# Shaping a minibinder for a GNAT acetyltransferase

The target is a GNAT family acetyltransferase from Geomicrobium sp. JCM 19055.

Target sequence: MDANDQLIGFIYGYTSKPGQADHEQFKTTLNKDLYDQWLHHCFVITGIVIHPTIRRKKIVRYLIEHITNVVRHKTAILTLELSNKKDRNLYKQLGWDLICDHHYPSSIIKPFVIMGKQLQSTPQLTSQA

Starting binder: MSKNRKIIKVELEDPDGDQKVLIGIIEDDELKESFKEDLKEFLKNFDGPPYLEEFSNEELKKLFKKILEEYKKEKK

Predicted starting complex, target first:
Amino acid sequence: MDANDQLIGFIYGYTSKPGQADHEQFKTTLNKDLYDQWLHHCFVITGIVIHPTIRRKKIVRYLIEHITNVVRHKTAILTLELSNKKDRNLYKQLGWDLICDHHYPSSIIKPFVIMGKQLQSTPQLTSQA
Amino acid sequence: MSKNRKIIKVELEDPDGDQKVLIGIIEDDELKESFKEDLKEFLKNFDGPPYLEEFSNEELKKLFKKILEEYKKEKK
């Protein structure tokens, strides 16, 4: 690690709403029941950036926990390549559910998964895992 | 929990009440206000990416290095 490197990682996202390109693609991929369950009041995580020489799993967990604790949405979603088994397992261990494994973002021919986590506006939602 | 890790949060709210949120982890030193403004500007301009991608690949490394280089320029 470079002594001048002060930023070790960050995570970012936004409210998912109709009209956004990614939102419309999620709507195309998901059947009506899944769309209604996951995209009605949803925060989409669009980036997790980790310093390449840092212990990745601990930092990813820390970032995800913090962002899901500060947003007020009922759900959060993210996507990643289907072939990325290690990160899929990591998100599963963090309580994320696999929603879909056949998402094809625009101009991309390889499959992505959509994973989601139900966030609480009440504490009970997270205690059943 | 490393040594002096600090959490930064940048939150923007659209006129409709929609949120854009960035959370970062900084090790050791204080974040310059100019870097906070750069993160805020990044978040403003990140208005609706076309799709989500996995972030552990080479694109993530390039993006992270670019952000760190911008931070170092501001630090002087």

All structures and outcomes here are computed predictions, so experiments might show something different.

## The binder's helices, loops and pairing strand

The first design combines F42L, L60F and K75Q and is predicted to preserve affinity relative to the reference, the best design so far, here the starting binder. Helical F60 reaches target F10 and Y12, but the pose shifts and binder L22 leaves target F10, suggesting a trade of contacts. Neither L42 nor Q75 steadily touches the target. The reference stays.

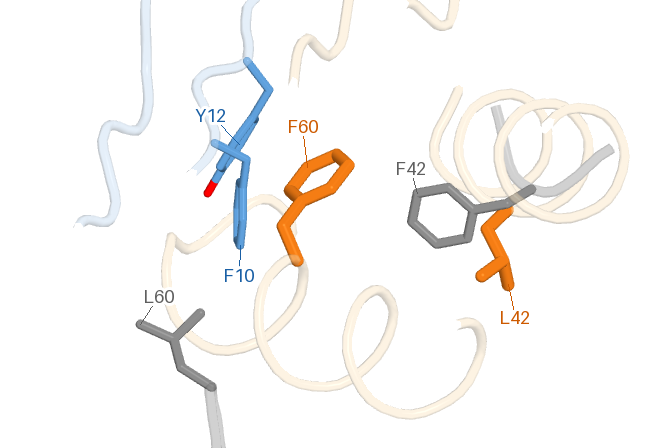
L60F and F42L near target F10 and Y12, with old side chains gray, new ones orange and target residues blue. Here and below, any dashes link polar atoms that lie close in one sampled model; some don't hold up in repeat predictions, and the text doesn't count them.

With D29E, E54N and K61N, predicted binding is essentially unaffected. The neutral loop residue N54 removes a like-charge pairing with target D87 but gives up a hydrogen bond to target N84, effects that may cancel. Binder N61 meets target P52, while E29 makes no lasting contact. None is kept.

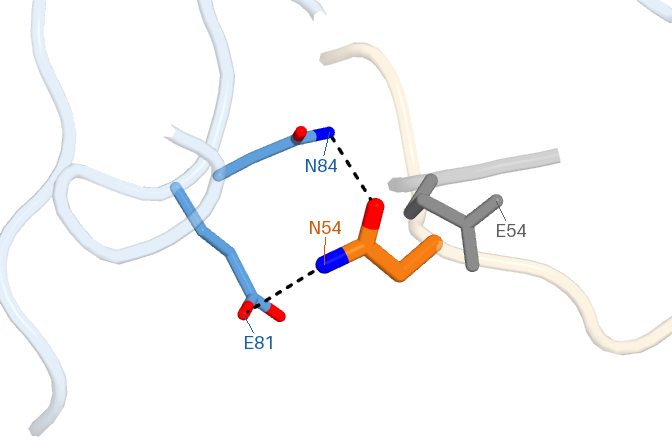
E54N beside target E81 and N84.

Together, D18G, Q19E and V21Y render the modelled binder far less sticky. In the reference, Q19 and V21 lie on the second strand and pair backbones with target T15 and G13, while V21's side chain meets target F43 and I67. Tyrosine may crowd that spot, but the discarded design has no reliable pose to confirm it.

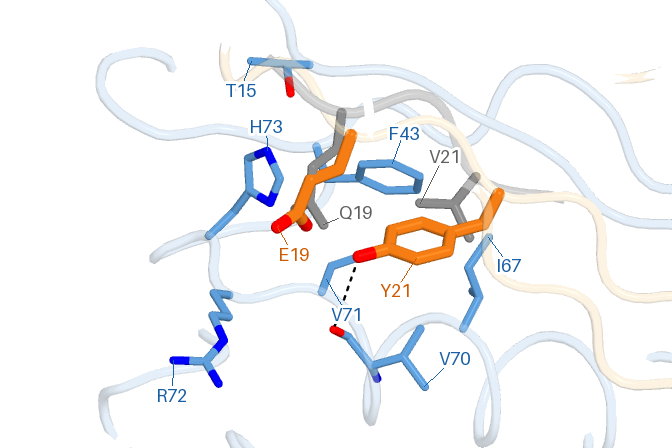
V21Y and Q19E with target T15, F43, I67 and H73.

As for F46Y, F64W and I67V, the binder is expected to bind about as well as before. Loop residue Y46 keeps its contact with target Y12 and adds a hydrogen bond. On the second helix, W64 retains target L7 and exchanges V49 for N4. The added bond brings no evident net gain, and the reference stands.

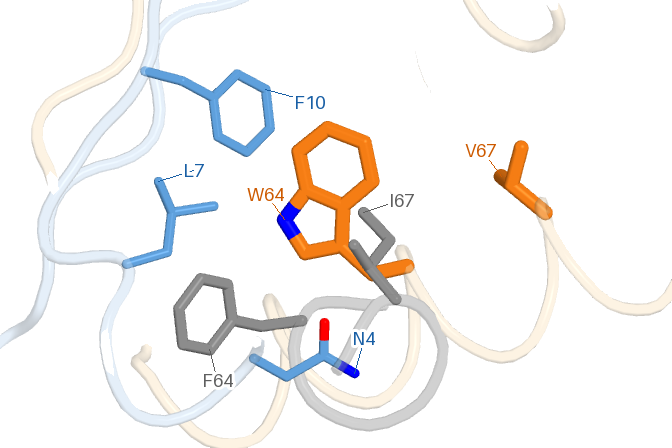
F64W and I67V with target N4, L7 and F10.

The replacements R5K, Y51F and E53P, all in loops, are predicted to maintain affinity. K5 loses target I8 and sits near the like-charged target R55, while F51 loses target P105 and I108. These contacts seem dispensable here, but nothing is carried forward.

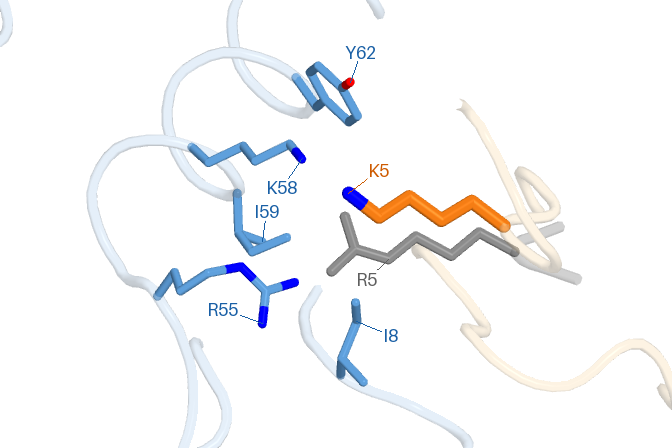
R5K near target I8 and R55.

With D18E, I26K and P50M, predicted binding suffers. In the reference, D18 forms a salt bridge with target K17, and strand residue I26 rests against target Q6 and L7. A charged lysine may suit that leucine poorly, although the new pose is too uncertain to assign blame. The design is dropped.

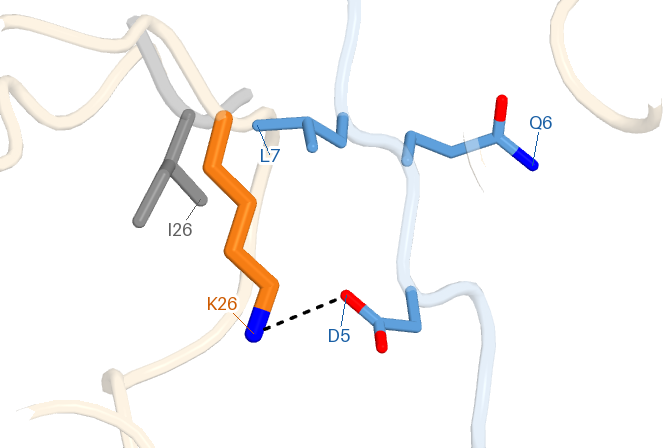
I26K beside target D5, Q6 and L7.

P15E, D18G and L22I leave the modelled binder no more or less sticky. I22 touches target F10 and Y12 as leucine does. G18 loses the salt bridge to target K17, but the pose shifts and binder D14 forms one instead, perhaps compensating. D18G alone thus seems unlikely to explain the third design's loss. The reference is unchanged.

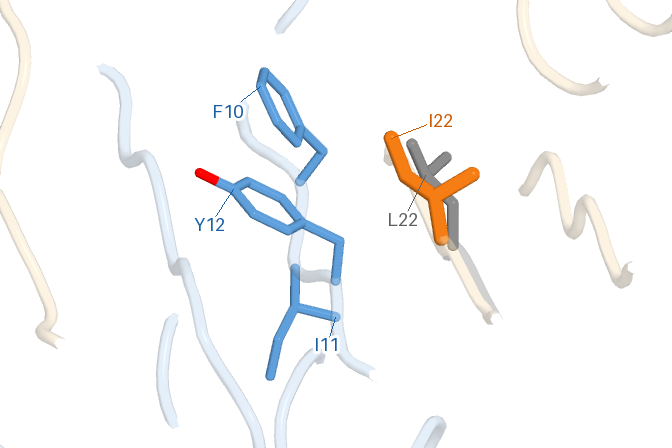
L22I against target F10, I11 and Y12.

## Along the strand pairing

As for I23M, G24H and F55Y, the binder is expected to bind far worse. In the reference, I23 pairs backbones with target I11 and nestles against target H66 and I67, G24 grazes target G9 and F10, and F55 meets target I48. Longer or bulkier side chains might disrupt the pairing, but this rejected design cannot be placed with confidence.

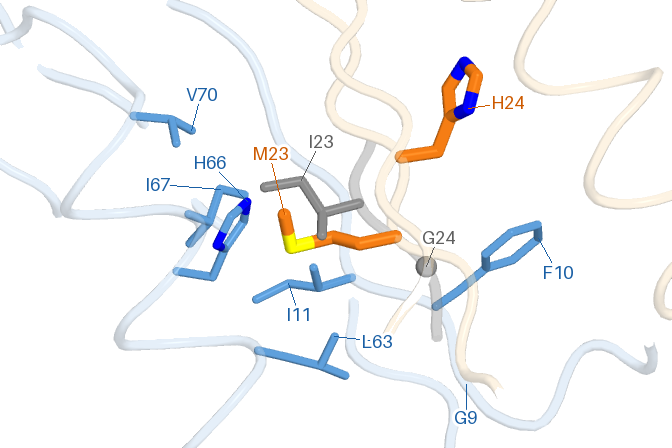
I23M and G24H with target F10, I11, H66 and I67.

K9D, D18R and G24A, compared with the reference, are predicted to enhance affinity. On the first strand, D9 hydrogen-bonds to target H66, whereas lysine only brushes target V70. R18 trades the salt bridge for contact with target Y14, whose ring can suit arginine's long side chain. A24 touches the target only lightly. The credit cannot be divided, and all three enter the new reference.

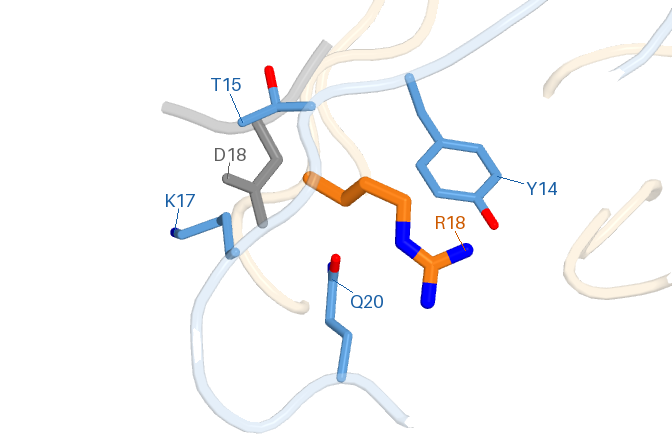
D18R near target Y14, T15 and K17.

With I23L, N57D and K61I, computed binding suffers badly. L23 keeps the backbone bond to target I11 and contact with target H66 and I67, while the two helical replacements make little or no contact. Binder D9 loses its bond to target H66. Leucine's different branching may matter, but the contacts do not explain so large a drop. The reference holds.

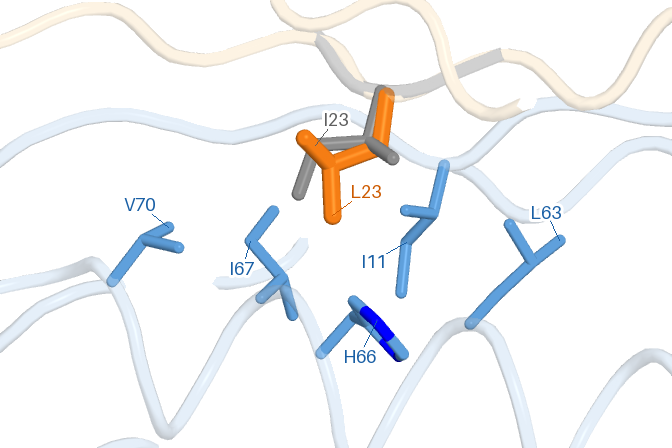
I23L among target I11, L63, H66 and I67.

E27L, K61L and K72I make the modelled binder less sticky. Just past the strand, L27 retains glutamate's contacts with target Q6 and I8. Helical L61 gains target L7 and V49, and I72 gains target A3. These additions leave the loss unexplained, a reminder that more hydrophobic contact need not help. None is retained.

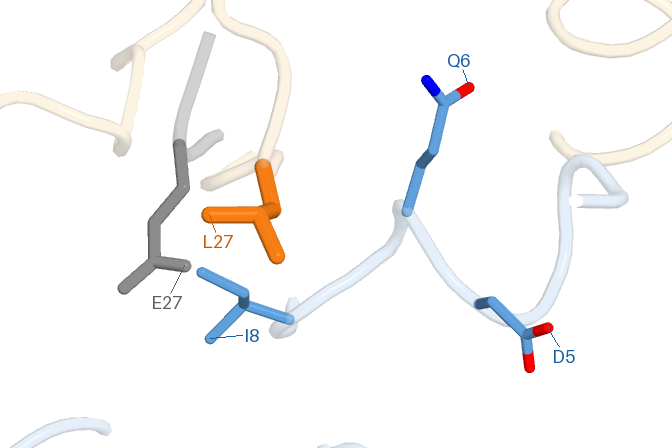
E27L beside target D5, Q6 and I8.

As for R5Y, K20W and N57D, the binder is expected to bind far better. Where K20 only skims the target strand, W20 lies across target Y12, G13 and Y14. Y5 settles against target I8, and D57 reaches target P52, although binder D9 loses its hydrogen bond. Tryptophan's broad ring plausibly suits the tyrosines flanking a glycine, but no design isolates it. This becomes the reference.

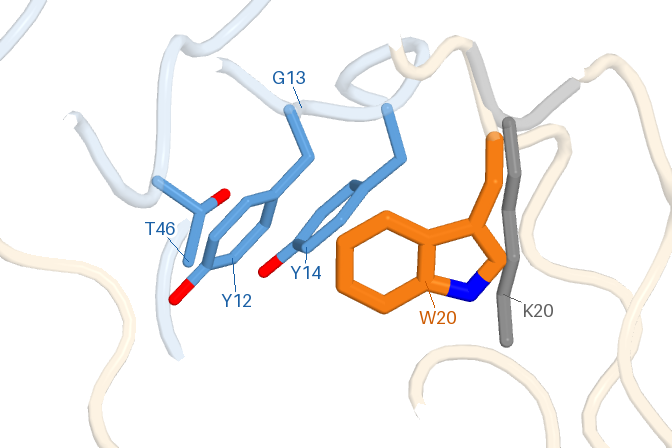
K20W with target Y12, G13, Y14 and T46.

## The second helix and the hydrophobic contacts around the strand

Y5R, E27K and F64N are predicted to reduce affinity relative to the reference. F64 sits among target L7, F10, V49, I50 and H51, whereas the small, polar N64 touches only target N4. R5 still meets target I8, and K27 keeps the backbone bond to target Q6, so vacating the hydrophobic patch is a likely cause. The design is set aside.

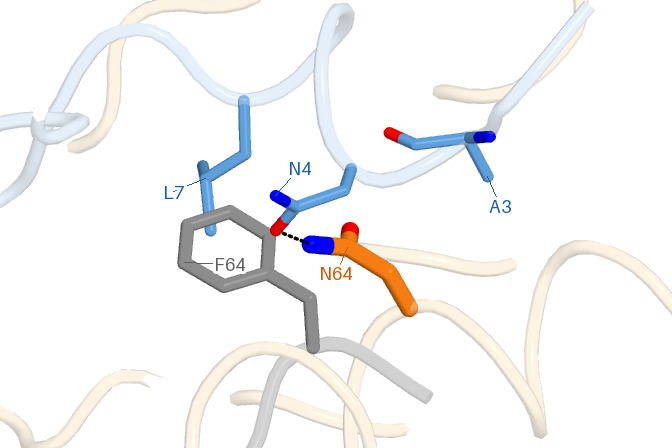
F64N near target A3, N4 and L7.

With I23F, E27A and L39F, predicted binding falls sharply. The backbone bonds at positions 23 and 27 survive, but F23's side chain leaves target I11 for V70, and A27 loses target I8. On the first helix, F39 adds target Y12 as binder L43 loses it. The larger rings may disturb a close fit. The reference stays.

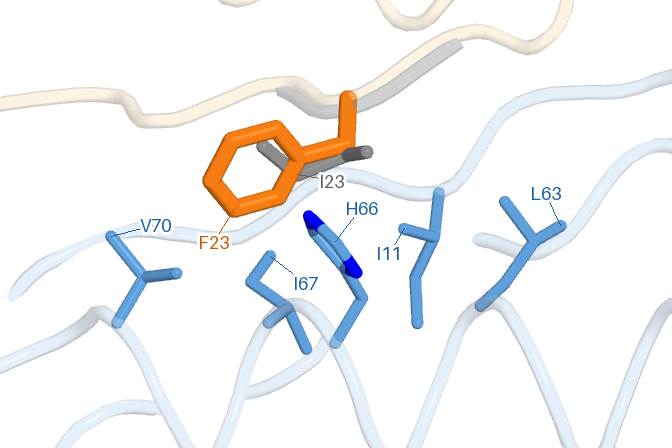
I23F among target I11, H66, I67 and V70.

G17L, V21A and F64M render the modelled binder much less sticky. Alanine offers less surface than valine to target F43, I67 and V71, and methionine replaces the ring beside target L7 and F10 with a flexible chain. Either could loosen the interface, but no dependable pose emerges, and none of the three is kept.

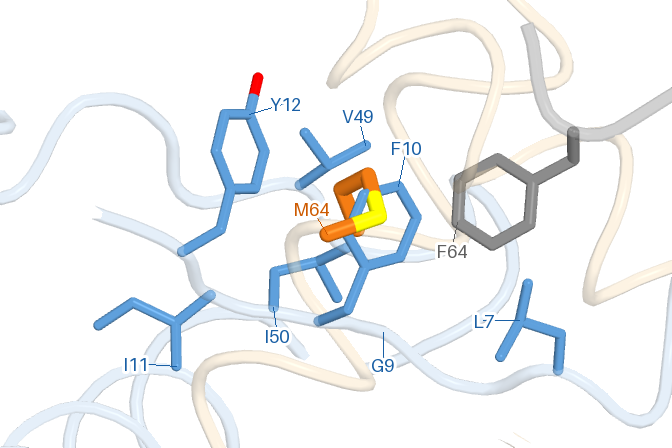
F64M overlaid on the reference pose, with target L7, F10, V49 and I50.

As for W20F, E27P and L52G, the binder is expected to bind much worse. In the reference, loop residue L52 contacts target T46, G47, I48, L78 and Y91, and glycine removes that side chain. Proline lacks a backbone NH, possibly upsetting pairing with target Q6, while F20 offers a smaller ring. With the pose unresolved, these remain inferences. The design is discarded.

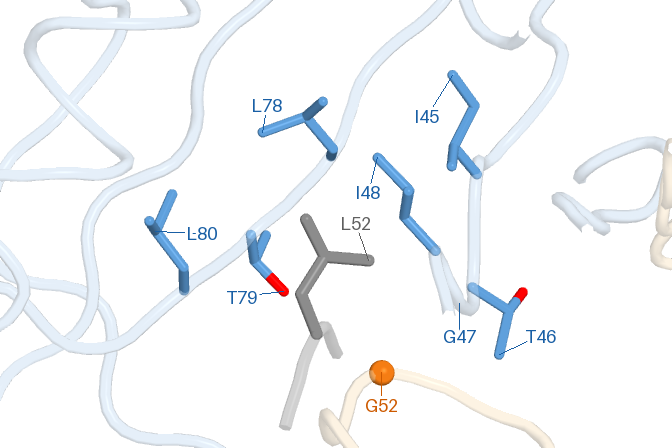
L52G overlaid on the reference pose, with target T46, I48, L78 and T79.

R18S, V21Y and L22G are predicted to reduce affinity greatly. Serine shortens the side chain that meets target Y14, and glycine removes the one lying on target F10 and Y12. V21Y again appears in a design with no trustworthy pose, consistent with crowding near target F43 and I67, though not proof of it. The reference remains.

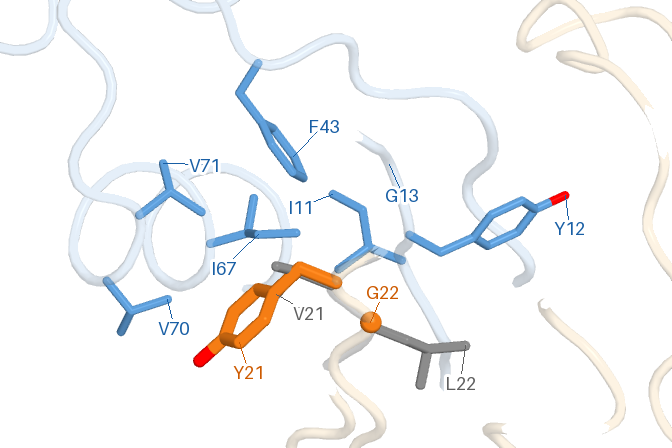
V21Y and L22G with target Y12, F43, I67 and V71.

## The interface as a whole

The best design carries R5Y, K9D, D18R, K20W, G24A and N57D, and is predicted to bind far better than the starting binder.

Final sequence: MSKNYKIIDVELEDPDGRQWVLIAIIEDDELKESFKEDLKEFLKNFDGPPYLEEFSDEELKKLFKKILEEYKKEKK

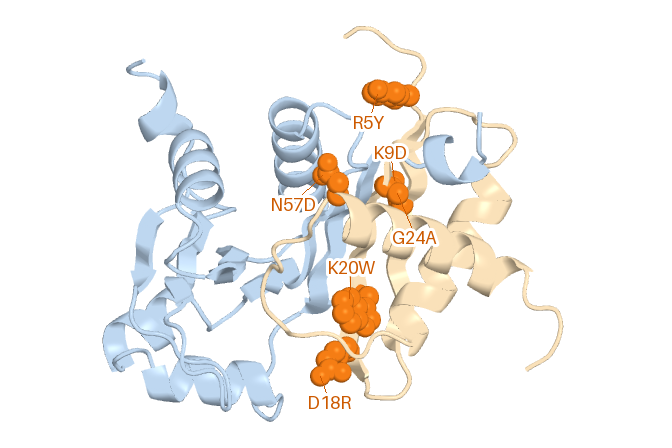
The final complex, with the target pale blue, the binder pale orange and side chains that differ from the start as orange spheres.

The predictions favor a binder that pairs its backbone with the target from Q6 to T15, through binder positions 19, 21, 23, 25 and 27. Its V21, I23 and I25 supply beta-branched hydrophobic side chains to the target surface around I8, F43, L63 and I67. Every design replacing V21 or I23 fares far worse, and every one replacing E27 loses ground, though always alongside other replacements.

They also favor covering the target's aromatic residues, with a broad ring at binder position 20 against target Y12 and Y14, and leucine or isoleucine at 22 against target F10 and Y12. Beyond the strand, the preferred binder has a large aromatic residue at 64 and keeps leucine at 52 and isoleucine at 26. The starting salt bridge from position 18 appears dispensable.

The changes to avoid, on these predictions, are reshaping binder positions 21 and 23, stripping 22 or 52 to glycine, putting polar side chains at 26 or 64, and adding hydrophobic residues at the rim merely to gain contacts.